Engineer: The target is a DUF4377 domain-containing protein from Serratia, possibly one domain of it: MSQPVNKDGNHTEVLLVNSALVNCTGVAPMKCMQVRHSAQEPWGLFYTGIEGFTFEPGYNYRLKVQVTQVENPPADASSLRYTLIEQLEKNKA

The starting nanobody, with both chains numbered sequentially, is: QVQLQESGGGLVQAGGSLRLSCAASGNISSIDYMGWYRQAPGKEREFVAAISNTGNTYYADSVKGRFTISRDNAKNTVYLQMNSLKPEDTAVYYCASGIPRYWGQGTQVTVSS

This is the structural model for those sequences.
């Protein structure tokens, strides 16, 4: 679990990634990764990419990521950028 | 950005009850669920409970049957009703969103024996 007391929005997190994309609706219909912070939490839809990470269906992942604040994001874009630091686990589902 | 503000913590005797509140403001349409986490001194922060936008609830095993999470969409507020409190429930309780993850500043809960 990432360090939760970082108040500037720039921090690291561990993300669990489910093995399949699901249909979701961003600006238009799209496919989303399913992501959660721990096994006890619900899956959330992840509408952006993780820089440096290529999703391959059929594998569950545990990723260490850097989370940074995007200054002045476009109105239709995420204010957070996720960048892969390390692929901790990749397990065939 | 989303701001999360906890309230409702305090001192209570074992067997007692408390209700925590977490009010969300800002770009709240961007968050998918809200939940509660807690951290006792010298321990890792642990998941307590979460409620999704569709009303599904999730609980850590250690609190099932004693704690109830609920949501008031009109107030953008999530509640944690904590019953049958035990000294081991003593911790700082944090509200958090799911994806993306935002954190509140925490509220102290102290359960005396």
């Amino acid at each position: 679990m990432s360090q939760p007391v970082n108040k500037d929005g720039n921090h690291t997190e561990v993300l669990l990634v489910n093995s399949a994309l699901v249909n979701c609706t961003g600006v238009a219909p799209m496919k989303c990764m399913q992501v959660r912070h721990s096994a006890q939490e619900p899956w959330g839809l992840f509408y952006t990419g993780i820089e440096g990470f290529t999703f391959e269906p059929g594998y569950n992942y545990r990723l260490k990521v850097q989370v940074t604040q995007v200054e002045n994001p476009p109105a239709d874009a995420s204010s957070l950028r996720y960048t892969l630091i390390e692929q901790l686990e990749k397990n065939k589902a | 950005q989303v701001q999360l503000q906890e309230s409702g913590g305090g001192l209570v005797q074992a067997g007692g009850s408390l209700r925590l509140s977490c009010a969300a403001s800002g770009n709240i349409s961007s968050i998918d669920y809200m939940g509660w986490y807690r951290q006792a001194p010298g321990k890792e922060r642990e998941f307590v409970a979460a409620i999704s936008n569709t009303g599904n609830t999730y609980y850590a095993d250690s609190v099932k049957g004693r704690f109830t999470i609920s949501r008031d969409n009109a107030k953008n507020t999530v509640y944690l009703q904590m019953n049958s409190l035990k000294p081991e429930d003593t911790a700082v309780y944090y509200c958090a969103s799911g994806i993306p993850r935002y954190w509140g500043q925490g509220t102290q809960v102290t359960v005396s024996s």

Analyst: Every structure here is computed, so each effect on binding is a prediction, not a measurement.

Engineer: Take Y to R at position 33 in CDR1 and G to R at position 98 in CDR3. Binder Y33 hydrogen-bonds to target E41 and rests on P42, while G98's backbone bonds to target H37. With only these differences, would binding stay the same?

Analyst: No, it is predicted to fall sharply, with no reliable pose. Two long, charged side chains may crowd this surface, though neither can be blamed individually. The starting design remains the reference.

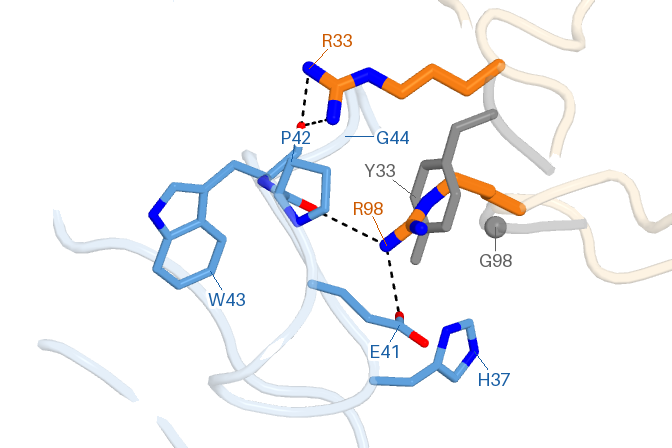
Y to R at position 33 and G to R at position 98 near target H37, E41 and P42, with old side chains gray, new ones orange and target residues blue. Dashes in these pictures mark polar contacts in a single prediction; the text follows the consensus of the predictions, so the two can differ.

Engineer: Will Y to G at position 59 in CDR2, with R to E at position 101 in CDR3, strengthen engagement? Y59 has no steady contact; R101 lies against target H37 and forms a salt bridge with E41.

Analyst: No, predicted engagement is far weaker, and no dependable pose emerges. Glutamate would put negative charge near target E41, and glycine might also loosen the nanobody's fold.

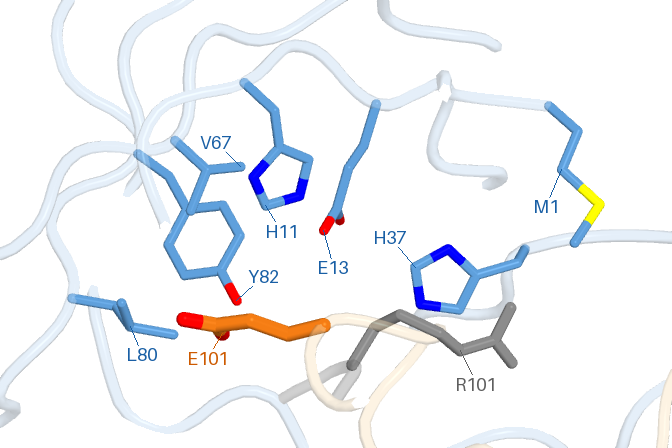
R to E at position 101, overlaid on the earlier pose, near target E13, H37 and Y82.

Engineer: Is a variant with D to L at position 32 and R to H at position 101 a stronger binder? In CDR1, D32 only grazes target G44 and L45, while R101 pairs with E41.

Analyst: No, it is modelled as much weaker, without a trustworthy pose. Histidine is shorter than arginine and mostly neutral, so it probably cannot replace that pairing, although the leucine may contribute.

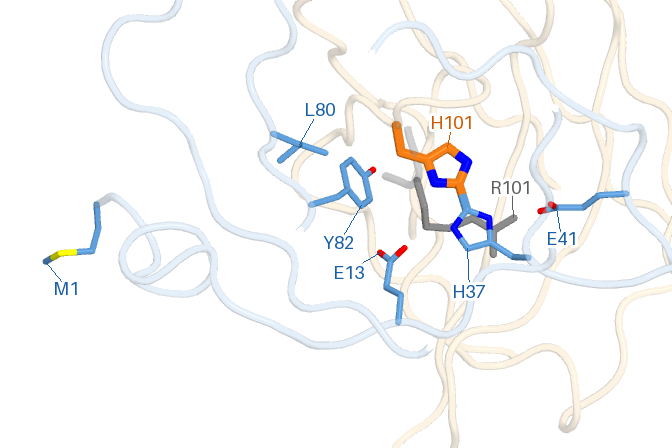
R to H at position 101 near target H37, E41 and Y82.

Engineer: Consider N to I at position 53, T to D at position 54 and I to W at position 99. The first two, in CDR2, have no steady contacts; I99 in CDR3 touches target H37 and F46. Would binding be unchanged?

Analyst: No, it is predicted to increase, making this variant the reference. The pose shifts, and W99 lies against target L15, V35, R36, H37, G44, F46 and Y82, with a backbone-to-backbone hydrogen bond to Y47. Binder Y37, P100 and R101 gain contacts with target H37, T48 and Y82, respectively. The broad indole plausibly fills this largely hydrophobic patch better. I53 and D54 still lack steady contacts, but their effects are not separated from tryptophan's.

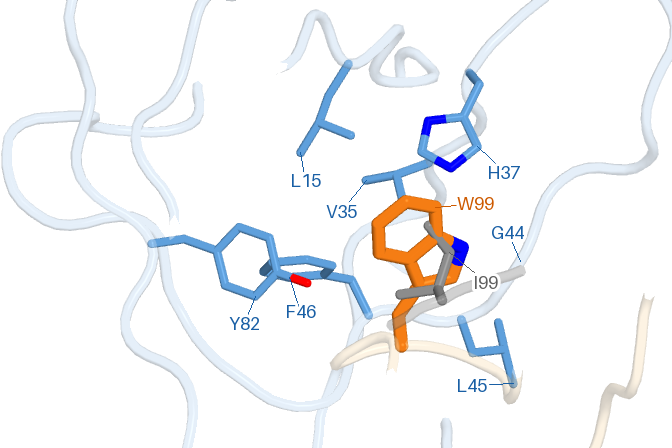
I to W at position 99 among target L15, V35, H37, F46 and Y82.

Engineer: Will I to N at position 53 and W to I at position 99 tighten binding? Binder I53 has no steady partner, and W99 covers that patch.

Analyst: No, computed binding weakens. The pose moves, I99 keeps just target H37 and F46, and neighbouring contacts with H37 and T48 disappear. D54 is still present, so it cannot sustain the gain alone. The contacts point toward tryptophan, though position 53 changes too.

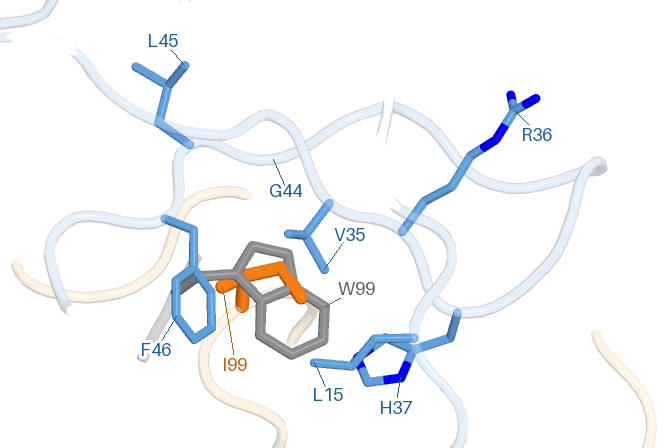
W to I at position 99 near target V35, H37 and F46.

Engineer: What about I to Y at position 31, W to I at position 99 and R to G at position 101? I31 lacks steady contacts, W99 occupies the patch, and R101 bonds to target H37, E41 and Y82. Is that a stronger binder?

Analyst: No, far weaker by prediction. In a shifted pose, Y31 finds no steady partner, I99 merely brushes target Y82, and G101's backbone bonds to E13. Binder P100 trades target T48 and L80 for L15 and V35. Shrinking both large CDR3 side chains probably unseats the loop.

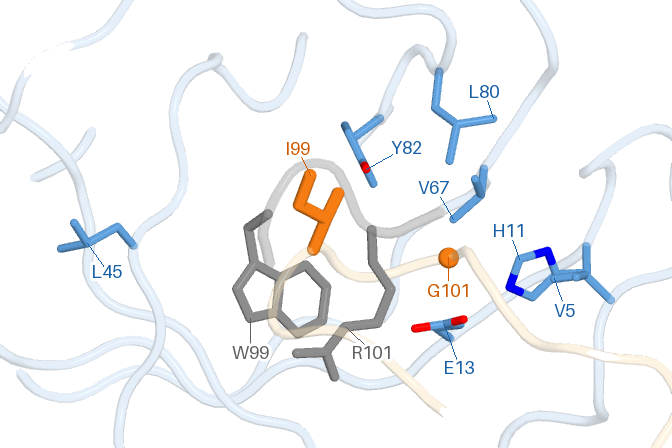
W to I at position 99 and R to G at position 101 near target E13, L45 and Y82.

Engineer: Suppose the only differences are S to V at position 30 and Y to L at position 58. S30 in CDR1 skims target Y47, and Y58 in CDR2 rests on P42. Would binding hold?

Analyst: No, the prediction is a steep drop with no convincing pose. Aromatic rings pack well against proline, so leucine may be a poor replacement, but valine's share is unresolved.

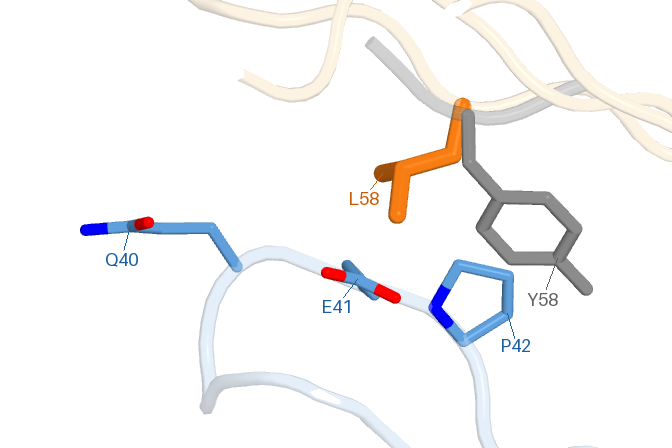
Y to L at position 58 beside target Q40, E41 and P42.

Engineer: Will S to L at position 52 and N to D at position 56 improve engagement? Neither original CDR2 residue steadily touches the target.

Analyst: Yes, modelled binding is stronger, and both substitutions join the reference. Neither new side chain makes steady contact either. Elsewhere, binder Q1 hydrogen-bonds to target Q69, and binder D32 settles against target Y47. The effect may be indirect; local contacts do not explain it.

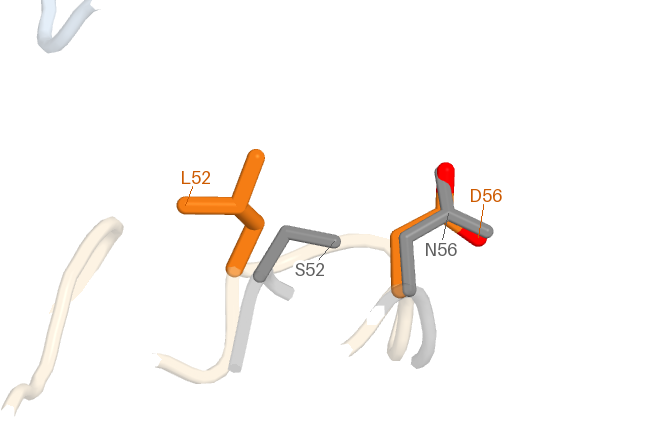
S to L at position 52 and N to D at position 56, with no target residue near enough to draw.

Engineer: Is the variant with Y to M at position 33 a stronger binder? In the current reference, Y33 only lightly touches target E41 and P42.

Analyst: Yes, it is predicted to be stronger and becomes the reference. M33 nestles against target P42 and G44, although binder E44, Y94 and W99 lose contact with target M1, V5 and L45, respectively. Flexible, nonpolar methionine probably follows this loop more closely than a rigid ring.

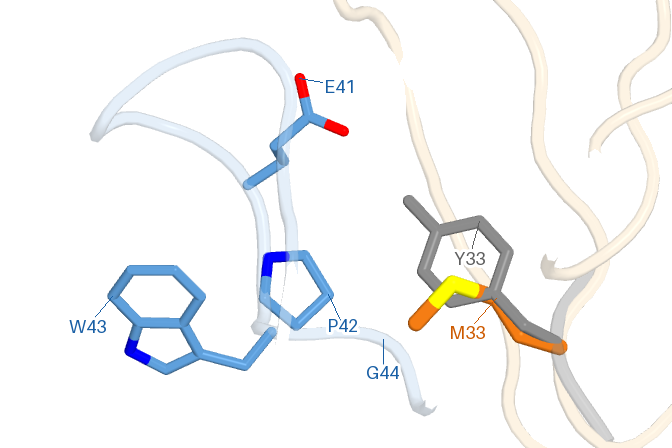
Y to M at position 33 beside target E41, P42, W43 and G44.

Engineer: With S to M at position 30 and W to K at position 99, would binding stay level? S30 now has no steady contact, while W99 covers target L15, V35 and F46, among others.

Analyst: No, computed binding drops greatly, and the pose is uncertain. Lysine would bring charge into a hydrophobic patch without tryptophan's flat surface, though methionine's effect is not isolated.

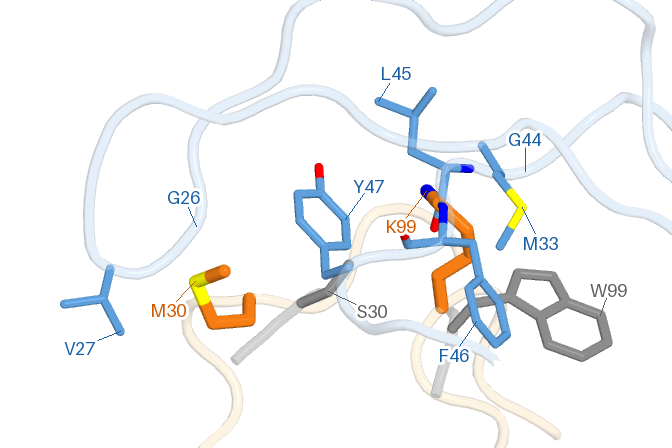
W to K at position 99 and S to M at position 30, overlaid on the earlier pose, near target V27, F46 and Y47.

Engineer: Will W to N at position 99 alone, replacing the ring on that same patch, strengthen engagement?

Analyst: No, it is expected to be much weaker. N99 hydrogen-bonds to the backbone of target V35 and L45 and touches V35 and F46. However, the pose shifts, binder D32 leaves target Y47 for L45, and binder Y37 loses target H37. This single substitution suggests that new hydrogen bonds cannot make up for tryptophan's broad packing.

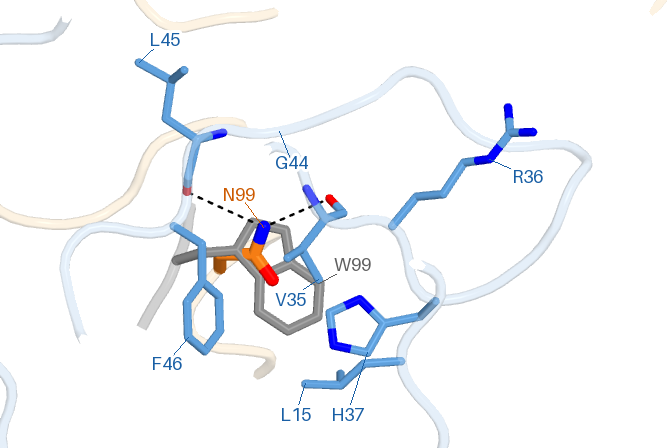
W to N at position 99 near target V35, L45 and F46.

Engineer: Does S to Y at position 30, where serine has no steady partner, give a stronger binder?

Analyst: No, the two are predicted to be about equivalent, so the reference stays. Y30 reaches target G26 and V27, binder W103 touches target V5, and binder D32 swaps its hydrogen bond from target Y47 to the L45 backbone. The added packing may be too peripheral to matter.

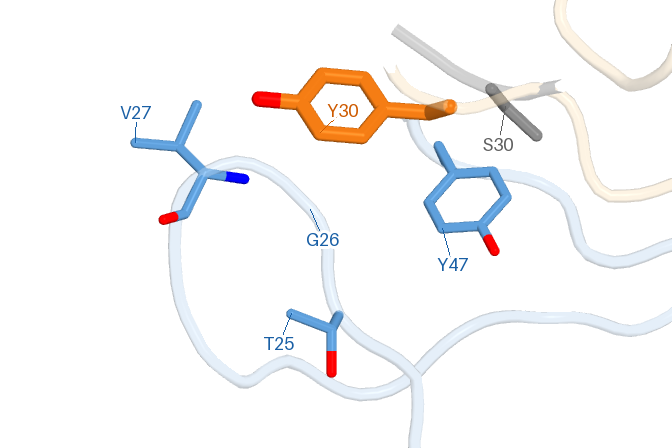
S to Y at position 30 near target G26, V27 and Y47.

Engineer: If S to N at position 30 and W to D at position 99 were the only differences, would binding persist unchanged? Again, S30 has no steady contact and W99 fills the patch.

Analyst: No, modelled binding falls steeply, with no credible pose. A small, charged aspartate probably suits that patch poorly, consistent with the other replacements for W99, though N30 could contribute.

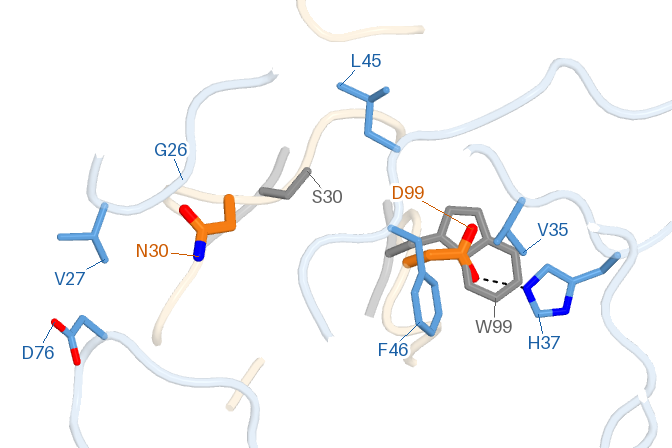
W to D at position 99 and S to N at position 30 near target V27, V35 and F46.

Engineer: Will P to Y at position 100 and R to N at position 101 strengthen binding? P100 rests on target T48, S78 and L80; R101 bonds to H37, E41 and Y82.

Analyst: No, the prediction is far weaker, and the binder cannot be placed reliably. Losing proline's rigidity, arginine's reach and charge, or both could disrupt CDR3.

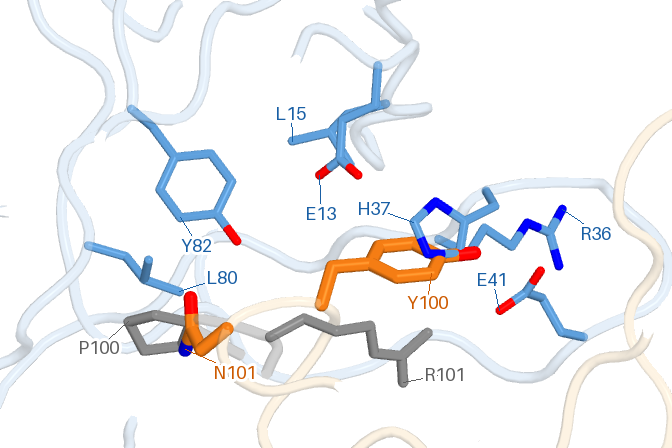
P to Y at position 100 and R to N at position 101, overlaid on the earlier pose, near target H37, E41 and L80.

Engineer: Is the variant with A to S at position 50 and Y to F at position 102 stronger? A50 in CDR2 touches target P42; Y102 in CDR3 hydrogen-bonds to target S79 and lies against L80.

Analyst: No, computed binding is about the same, and neither substitution is kept. S50 only grazes P42, and F102 retains L80 but loses the S79 bonds. Even binder R101's salt bridge disappears, suggesting that these polar contacts are not indispensable.

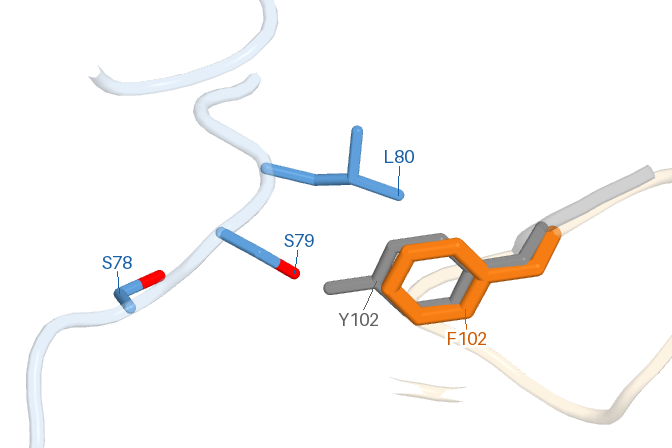
Y to F at position 102 beside target S78, S79 and L80.

Engineer: With only R to Q at position 101, where arginine engages target H37, E41 and Y82, would binding remain the same?

Analyst: No, it is predicted to decrease greatly. The pose shifts, and Q101 just brushes target S78, L80 and Y82. Binder L52 and P100 pick up target P42 and H37, but binder D32 and Y37 lose target Y47 and H37. Since the previous variant tolerates losing the salt bridge, arginine's length and its bond to H37 probably matter alongside its charge.

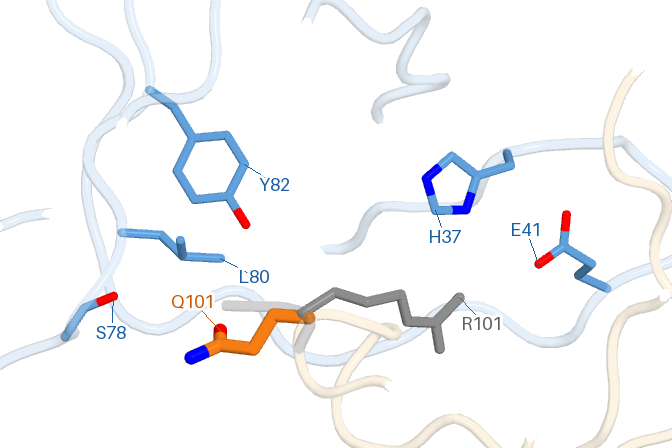
R to Q at position 101 near target H37, E41, L80 and Y82.

Engineer: Which design comes out best overall?

Analyst: The one carrying M33, L52, I53, D54, D56 and W99. It has a confidently modelled interface and is predicted to bind far better than the start: QVQLQESGGGLVQAGGSLRLSCAASGNISSIDMMGWYRQAPGKEREFVAAILIDGDTYYADSVKGRFTISRDNAKNTVYLQMNSLKPEDTAVYYCASGWPRYWGQGTQVTVSS

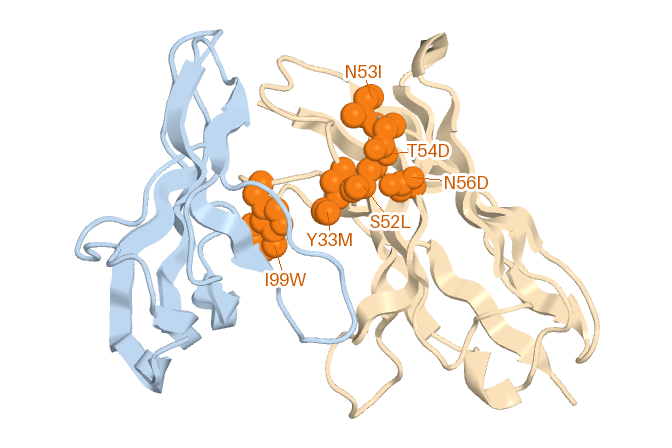
The final complex, with the target pale blue, the binder pale orange and side chains that differ from the start as orange spheres.

Engineer: So what does this target want from a binder?

Analyst: The predictions favor a large aromatic side chain at binder position 99, with tryptophan covering target L15, V35, F46 and Y82. They favor arginine at 101 beside target H37 and E41, and the retained P100 lies on target T48 and L80. Around the target's Q40 to G44 loop, they favor flexible, nonpolar methionine at 33, accompanied by binder Y37, F47 and Y58, whose individual contributions are untested. Positions 30, 50 and 102 tolerate some change without predicted gain. They argue against smaller, polar or charged residues at 99, shorter or acidic residues at 101, and paired arginines at 33 and 98.